# An antibody Fv against a bacterial DUF4177 protein

A tryptophan on a short helix marks this site on a bacterial DUF4177 domain-containing protein. Around it lie more aromatic side chains, polar residues and a small glycine-containing turn.

Target: MKWEYCTLEWLWNSSQIKINYPSGNEKLSQGSYNEIVNTLNELGAEGWESVNCVSGGNWLFWTLKRGF

Starting Fv: VH: QVQLVQSGAEVKKPGSSVKVSCKASGGNFKDAPISWVRQAPGQGLEWMGWIFPVFRMTNYAQKFQGRVIITADESSNTAYMELNSLKSEDTAVYYCAKNTVLPGGGGGSGGVKLETIWGQGTMVTVSS VL: DIVLTQTPLSLPVSLGDQASISCRSSQSLLYWADDNLLHWYLQKPGQSPKLLIYKASNRASGVPDRFSGSGSGTDFTLKISRVEAEDLGVYFCSQAVSRDGETFGAGTKLELK

This is the structural model for those sequences.
């Protein structure tokens, strides 16, 4: 099984959401908790599974993987 | 409408600990971080850390690492901040705060509004 | 850590004056989508802080349009077109892009002459 990775970033005090795909494409959006959960569920529907989530002062950062 | 109601003022001796509570009402408790910020008399604001209850994550300012413990009780919608080994320099008003995103912002904000709600503050006095 | 420097620290005014408060950041606060991650708060005497402006230029809910925010990168300004008595208090800027947590400016006290 080969793995590819994407990342998901959320700056909650500024409501900024960013997905970085392995293609180099980015998807920018905005939202609170409900939107980040919806984003995670959409990624899950595309086969992405969260590997880890780390935090900074105003920031959550997910690494996700899927098989190809 | 979220409200944050904090526990009452406390007078403490140096070397002791204090635990301040912050009860959220009128909104969702666990879906946004609860931050703790203090303000010494006549001074500015100093961030201490936060808890994100739904993700069970905490983050502490470097200055308070090892002395501060932030916890949450989801069943009572209450966050707690405990500060140990108190010194006279810890005399301050301690605030909890919560950020919320609401619909209806203008075009420059992407159609959302950011709102920050602060508790009323808890005066902690450390004196011998 | 990101240092926020506010000027002036004290701003005496008469009611009806224009007021202008500066916040300079030691590092750029410009993030993706051209958003500047700088916020302004007002703390009135005896009260907890309240959000006025978020992302440099967006008024928070219930904030009158006499308040405006501007600036980008490292230099930010809060303006009040006509000061009213309810506007007196301490204004501070804040940022939360640092991985080490939030930082606040020292504050600008808006007070009557």
């Amino acid at each position: 099984m080969k793995w590819e990775y994407c990342t998901l970033e959320w700056l909650w005090n500024s409501s900024q959401i960013k997905i970085n795909y392995p293609s180099g494409n980015e998807k920018l959006s905005q939202g609170s908790y409900n939107e980040i959960v919806n984003t995670l569920n959409e990624l899950g529907a595309e086969g992405w599974e969260s590997v880890n989530c780390v935090s900074g002062g105003n920031w959550l950062f997910w690494t996700l993987k899927r098989g190809f | 409408q979220v409200q944050l109601v904090q526990s009452g003022a406390e007078v403490k001796k140096p070397g002791s600990s204090v635990k301040v509570s912050c009860k959220a009402s009128g909104g969702n408790f666990k879906d946004a971080p609860i931050s703790w910020v203090r303000q010494a008399p006549g001074q500015g604001l100093e961030w201490m850390g936060w808890i994100f209850p739904v993700f069970r994550m905490t983050n502490y300012a470097q200055k308070f690492q090892g002395r501060v413990i932030i916890t949450a009780d989801e069943s009572s919608n209450t966050a707690y901040m405990e500060l140990n080994s108190l010194k006279s320099e810890d005399t301050a008003v301690y605030y909890c705060a919560k950020n919320t995103v609401l619909p209806g912002g203008g075009g420059g904000s992407g159609g959302v509004k950011l709102e920050t709600i602060w508790g009323q503050g808890t005066m902690v006095t450390v004196s011998s | 850590d990101i240092v926020l420097t506010q000027t002036p620290l004290s701003l005496p005014v008469s009611l009806g004056d224009q007021a202008s408060i500066s916040c300079r950041s030691s590092q750029s606060l410009l993030y993706w989508a051209d958003d500047n991650l700088l916020h302004w708060y007002l703390q009135k005497p005896g009260q907890s802080p309240k959000l006025l402006i978020y992302k440099a230029s967006n008024r928070a809910s219930g904030v009158p349009d006499r308040f405006s925010g501007s600036g980008s990168g490292t230099d930010f300004t809060l303006k009040i077109s006509r000061v009213e008595a309810e506007d007196l208090g301490v204004y501070f800027c804040s940022q939360a892009v640092s991985r080490d947590g939030e930082t606040f400016g020292a504050g600008t006290k808006l007070e009557l002459k």

Binder residues carry H: or L: for the heavy or light chain, each numbered sequentially, and target residues have no prefix. All structures and binding effects here are computed predictions rather than measurements. Each trial is compared with the baseline, the best design so far.

At the start, H:Pro33, H:Trp50 and H:Phe52 surround that tryptophan, Trp12, while H:Phe55 lies against Tyr33, Leu60 and Trp62. The light chain reaches Leu11, Ser14, Gln16 and the turn at Gly57.

## H:Asp31Gly + H:Phe52Tyr + H:Asn99Gly + H:Val112Thr

This variant is less likely to bind, by the model, and has no reliable pose. The glycines remove side chains that met Tyr33 and hydrogen-bonded to Asn13. Tyrosine adds a hydroxyl among Trp10, Trp12 and Leu60, where it may lack a partner.

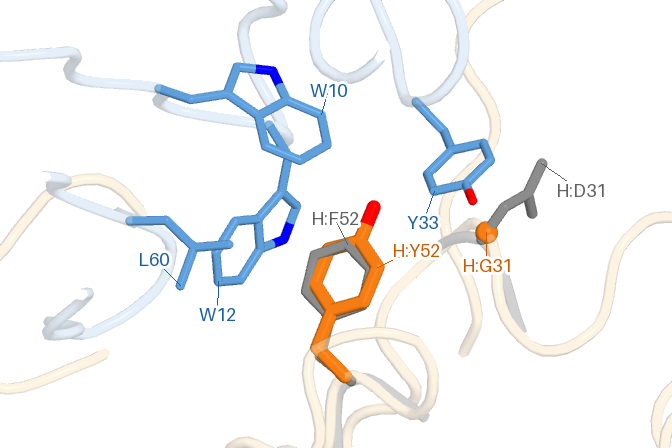
H:Phe52Tyr and H:Asp31Gly near Trp10, Trp12, Tyr33 and Leu60, with old side chains gray, new ones orange and target residues blue. Each close-up shows one of several predicted models, with close polar atoms joined by dashes; the discussion ignores those that don't recur across predictions.

## H:Pro33Leu + H:Val54Thr + H:Asn59Lys + L:Leu37Ile

The result is a predicted loss, again with an uncertain pose. The replaced residues touched Trp12, Tyr33, the Gly57 turn (faintly) and Ser14, respectively. Their replacements cannot be placed, so the cause stays open.

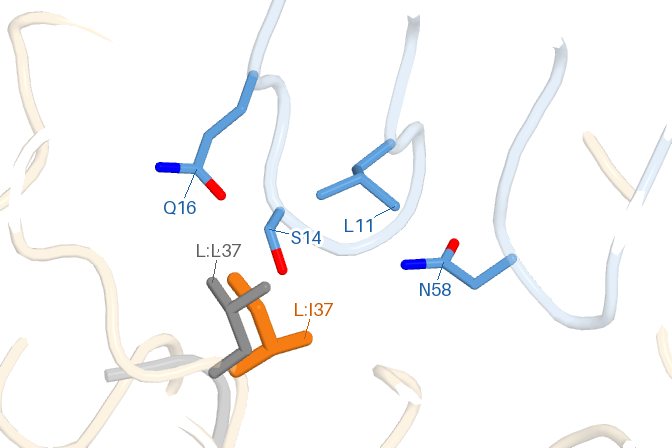
L:Leu37Ile, laid onto the earlier pose, near Leu11, Ser14, Gln16 and Asn58.

## H:Thr100Ala + H:Leu102His + H:Lys113Ile + H:Leu114Ile

Predicted binding is essentially unchanged. Of these CDR-H3 positions, only H:114 keeps steady contact, moving from Asn13 to Ser14. The others probably tolerate change because they do little at the interface.

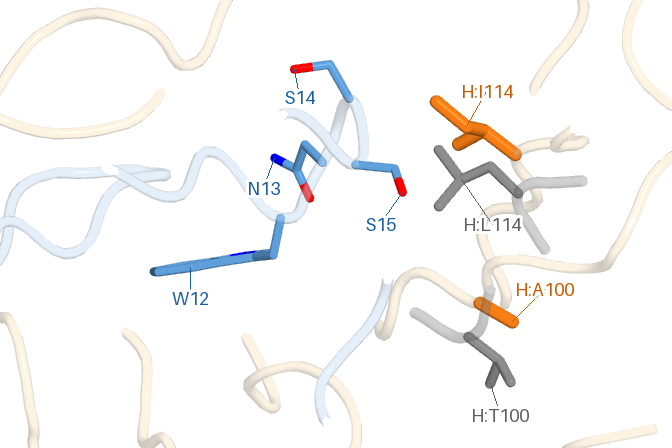
H:Leu114Ile and H:Thr100Ala near Trp12, Asn13, Ser14 and Ser15.

## H:Asn59Leu + H:Ser109Gly

This pair gives a predicted gain and becomes the baseline. In CDR-H2, asparagine only grazed the turn, whereas leucine rests on Gly56, whose missing side chain leaves the backbone accessible. H:109 still just brushes Gln30, and H:Phe55 gains Trp10. Closer packing may explain the gain, though neither swap is tested alone.

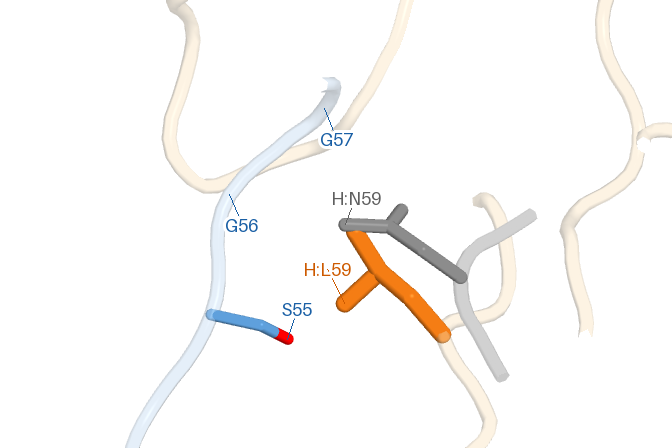
H:Asn59Leu beside Ser55, Gly56 and Gly57.

## H:Gly110Ser + H:Leu114Phe + L:Ser98Arg + L:Gly101Phe

The variant is a poorer predicted binder. L:Arg98 adds a salt bridge to Glu9 and packs against Leu11 and Trp59. However, H:110 loses its backbone hydrogen bond to Gln30, L:Phe101 finds no steady partner and L:Ala96 lets go of Gly57. Replacing flexible glycines may cost more than the salt bridge returns.

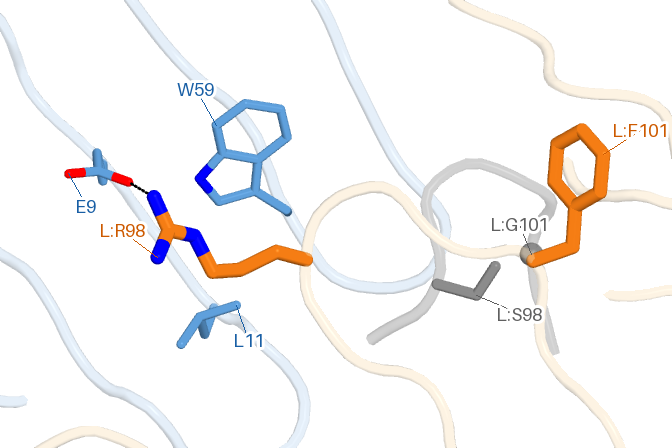
L:Ser98Arg and L:Gly101Phe near Glu9, Leu11 and Trp59, with the old binder laid onto the new pose.

## H:Phe52Leu + H:Gly109Asp

The pair is predicted to bind more weakly. Leucine keeps Trp10 and Leu60 but misses Trp12, and nearby H:Phe55 loses Trp10 and Tyr33. H:Asp109 makes no lasting contact. Looser packing across the aromatic patch is a plausible cause.

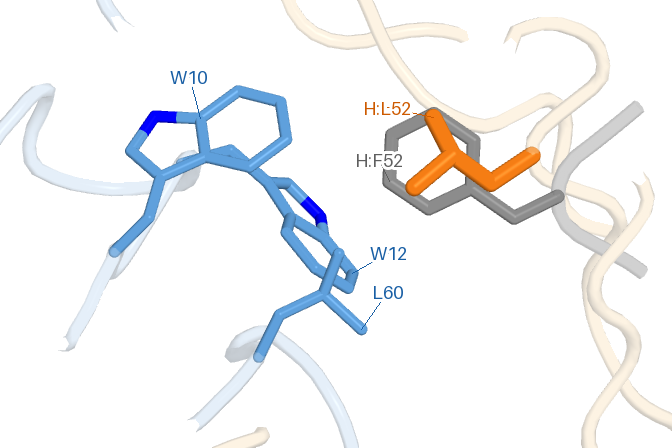
H:Phe52Leu among Trp10, Trp12 and Leu60.

## H:Phe52Met + H:Val54Ala + H:Leu59Asn + L:Trp32Ser

This design is more likely to bind, by the model, and is carried forward. The pose shifts. Flexible H:Met52 trades Trp12 and Leu60 for Tyr33 while keeping Trp10, so this position apparently needs neither a ring nor contact with Trp12. H:Ala54 still reaches Tyr33, and the restored H:Asn59 now hydrogen-bonds to Ser55.

In CDR-L1, serine gives up the tryptophan's broad contact with Glu9, Leu11 and Gln16, but hydrogen-bonds to Lys18 and touches Leu28. Smaller side chains may let the Fv settle differently.

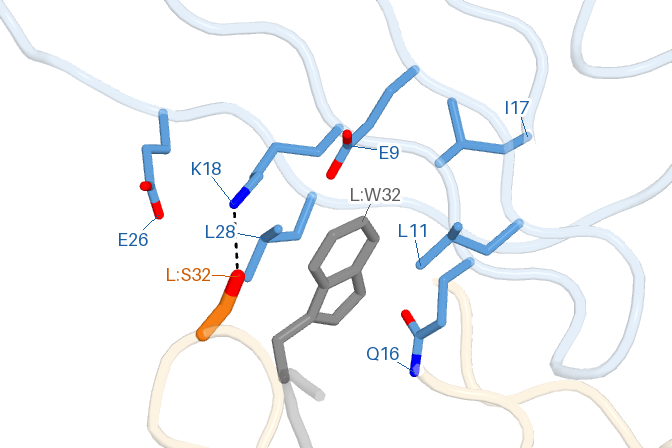
L:Trp32Ser near Glu9, Leu11, Gln16, Lys18 and Leu28.

## H:Trp50Phe + L:Lys55Phe + L:Ser98Thr + L:Arg99Ser

A large predicted loss follows. H:Phe50 still meets Trp12 but lacks the indole NH, and the hydrogen bonds to the Gly56 and Gly57 backbone vanish. L:Phe55 cannot replace lysine's bonds to Ser14 and Gln30. Both CDR-L3 positions also lose backbone bonds to the turn, so the loss probably reflects widespread missing polar contacts.

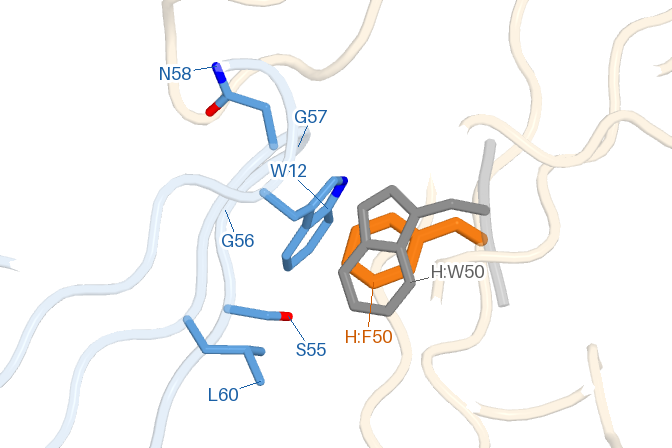
H:Trp50Phe near Trp12, Ser55, Gly56 and Gly57.

## H:Leu114Val + L:Ser32Thr + L:Lys55Glu + L:Gly101Phe

The variant is predicted to bind much more weakly. L:Thr32 loses the hydrogen bond to Lys18. L:Glu55 reverses a charge, still bonding to Ser14 but no longer to Gln30. H:Val114 stays on Ser14, and L:Phe101 reaches Gly57 as H:Trp47 leaves it. These modest changes do not fully explain the size of the loss.

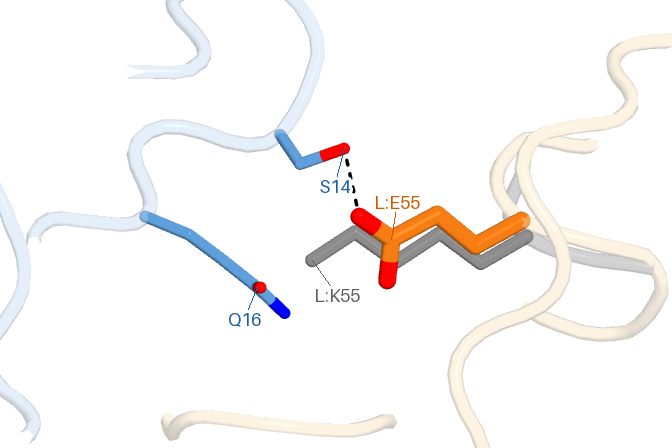
L:Lys55Glu near Ser14 and Gln16, with the old binder laid onto the new pose.

## H:Ala32Leu + H:Pro33Asp + L:Val97Thr + L:Ser98Trp

This is a better predicted binder and the new baseline. In CDR-L3, serine offered a backbone bond to Asn58. Tryptophan spreads across Val54, Ser55, Gly56, Trp59 and Phe61 and pairs its backbone with Gly57. The small strand residues plausibly leave room for its flat ring.

In CDR-H1, H:Asp33 gives up proline's contact with Trp10 but keeps Trp12 and adds a hydrogen bond to it, as suits a carboxylate near an indole NH. H:Leu32 and L:Thr97 make little or no contact, suggesting that the other two swaps matter more.

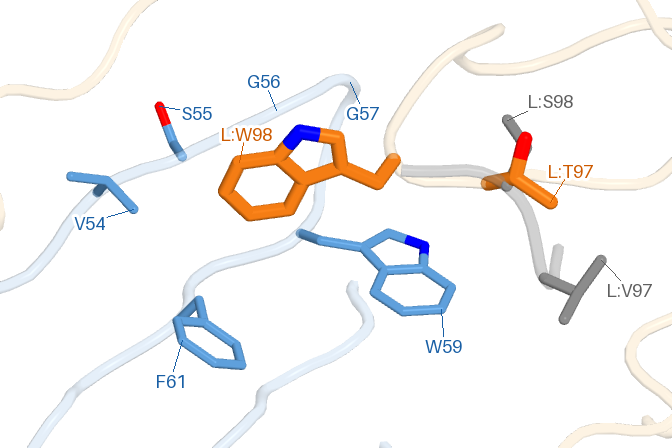
L:Ser98Trp and L:Val97Thr near Val54, Gly56, Trp59 and Phe61, with the old binder laid onto the new pose.

## H:Ser35Arg + H:Trp50Phe + H:Ala97Ser + L:Ser32Asn

The model makes this variant far less likely to bind. H:Phe50 keeps Trp12 but exchanges Asn58 and Leu60 for Gly57, and L:Asn32 loses the bond that serine now makes to Glu26. H:Ser97 remains marginal. H:Arg35 gains a bond to Asn13, yet its bulk and charge may fit poorly beside Trp12.

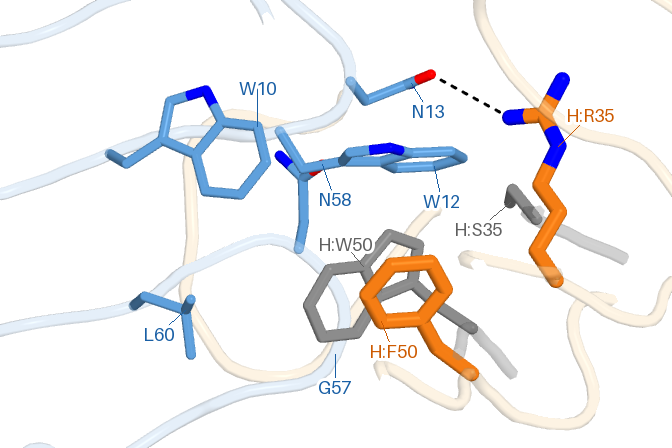
H:Trp50Phe and H:Ser35Arg near Trp12, Asn13, Asn58 and Leu60.

## H:Asp33Pro + H:Met52Phe + H:Val112Gly + L:Trp98Ser

The predicted loss is large. Proline cannot hydrogen-bond to Trp12, serine leaves the Val54–Phe61 surface uncovered, and H:Gly112 drops Gln30. H:Phe52 touches more of the aromatic patch than methionine does, but this does not rescue the design.

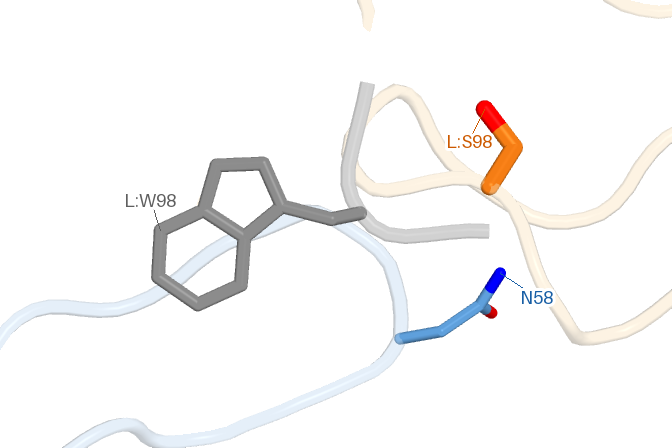
L:Trp98Ser near Asn58, with the old binder laid onto the new pose.

## H:Asp33Pro + H:Leu102Gly + H:Leu114Ile + L:Trp98Ser

This too is a much poorer predicted binder. The Trp12 bond and the tryptophan's packing disappear again. H:102 stays out of contact, and H:Ile114 keeps Ser14 while adding Ser15. Since both positions tolerated earlier changes, the repeated reversions are the likely cause, though their separate shares are unknown.

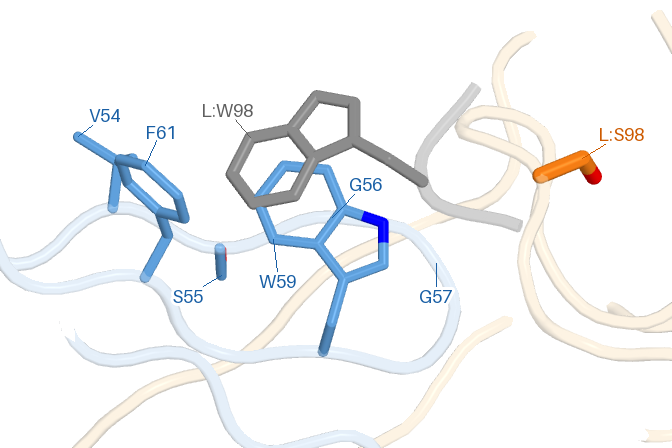
L:Trp98Ser near Val54, Gly56, Gly57, Trp59 and Phe61.

## H:Asp33Asn + H:Asn59Gln + L:Tyr31Trp + L:Tyr54Arg

Predicted binding falls steeply. The pose shifts, and neutral H:Asn33 bonds to the backbone of Trp12 instead. The longer H:Gln59 loses the bonds to Ser55 and Gly57. L:Trp31 gives up tyrosine's bond to Glu9 and its contact with Trp59, while framework L:Arg54 finds no partner. Even similar side chains seem unable to preserve this polar geometry.

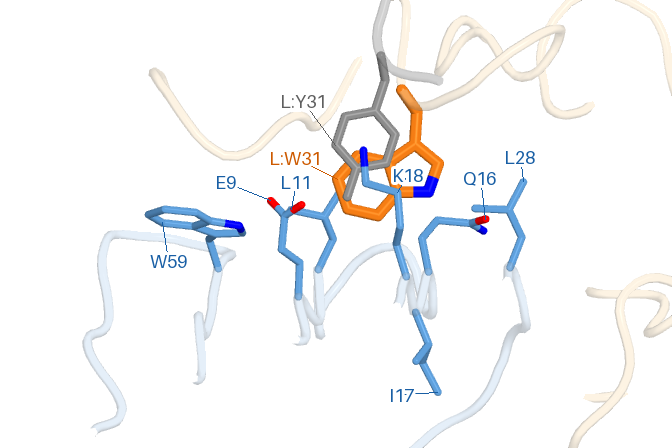
L:Tyr31Trp near Glu9, Leu11, Gln16, Lys18 and Trp59.

## H:Trp50Arg + H:Leu114Val + L:Asp35Glu + L:Leu37Val

This variant is far less likely to bind, by the model, and cannot be placed reliably. Arginine puts a charge where tryptophan lay against Trp12, Asn58 and Leu60, a plausible mismatch. The valines shorten side chains that reached Ser14, Leu11 and Trp59. L:Asp35 had only fleeting contacts.

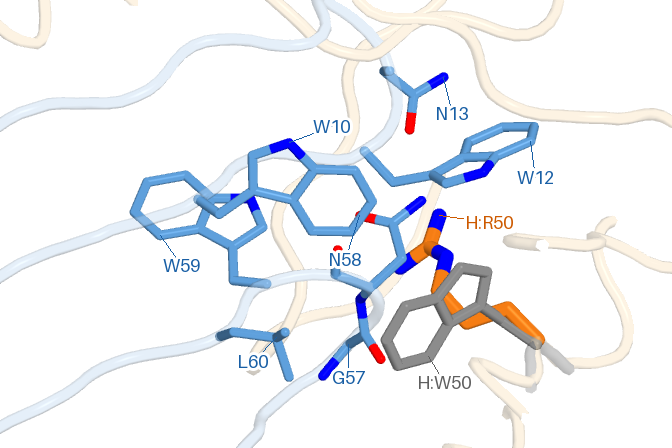
H:Trp50Arg, laid onto the earlier pose, near Trp12, Asn58 and Leu60.

## The resulting design

The best design carries H:Ala32Leu + H:Pro33Asp + H:Phe52Met + H:Val54Ala + H:Ser109Gly + L:Trp32Ser + L:Val97Thr + L:Ser98Trp. It is a far better predicted binder than the start, with a confidently modelled interface.

Final Fv: VH: QVQLVQSGAEVKKPGSSVKVSCKASGGNFKDLDISWVRQAPGQGLEWMGWIMPAFRMTNYAQKFQGRVIITADESSNTAYMELNSLKSEDTAVYYCAKNTVLPGGGGGGGGVKLETIWGQGTMVTVSS VL: DIVLTQTPLSLPVSLGDQASISCRSSQSLLYSADDNLLHWYLQKPGQSPKLLIYKASNRASGVPDRFSGSGSGTDFTLKISRVEAEDLGVYFCSQATWRDGETFGAGTKLELK

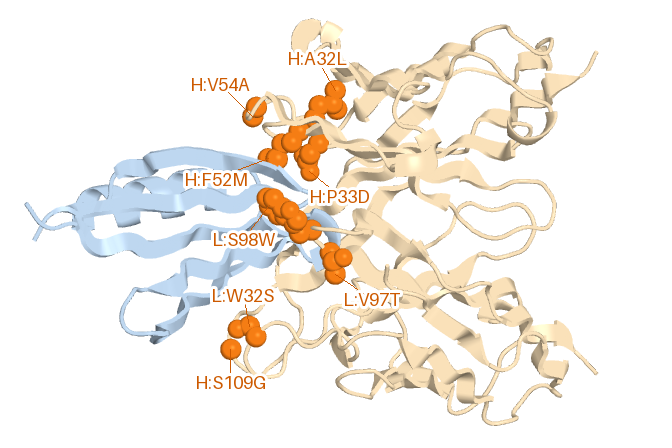
The final complex, with the target pale blue, the binder pale orange and changed side chains as orange spheres.

## What this target wants

The predictions favor enclosing Trp12 with a large aromatic at H:50, an acidic hydrogen-bond acceptor at H:33 and a small residue at H:35. They also favor tryptophan at L:98, covering the strands beside the Gly57 turn. Hydrophobic H:Met52, H:Phe55 and H:Met57 cover Trp10, Tyr33, Leu60 and Trp62 between them.

The polar rim appears to need well-placed hydrogen bonds: H:Asn59 to Ser55 and Gly57, L:Tyr31 to Glu9, L:Ser32 to Glu26 and L:Lys55 to Gln16.

The predictions argue against replacing H:Trp50 or L:Lys55, undoing H:Asp33 and L:Trp98 together, or adding bulk at L:101. Because the swaps came in groups, each single-position preference remains an inference.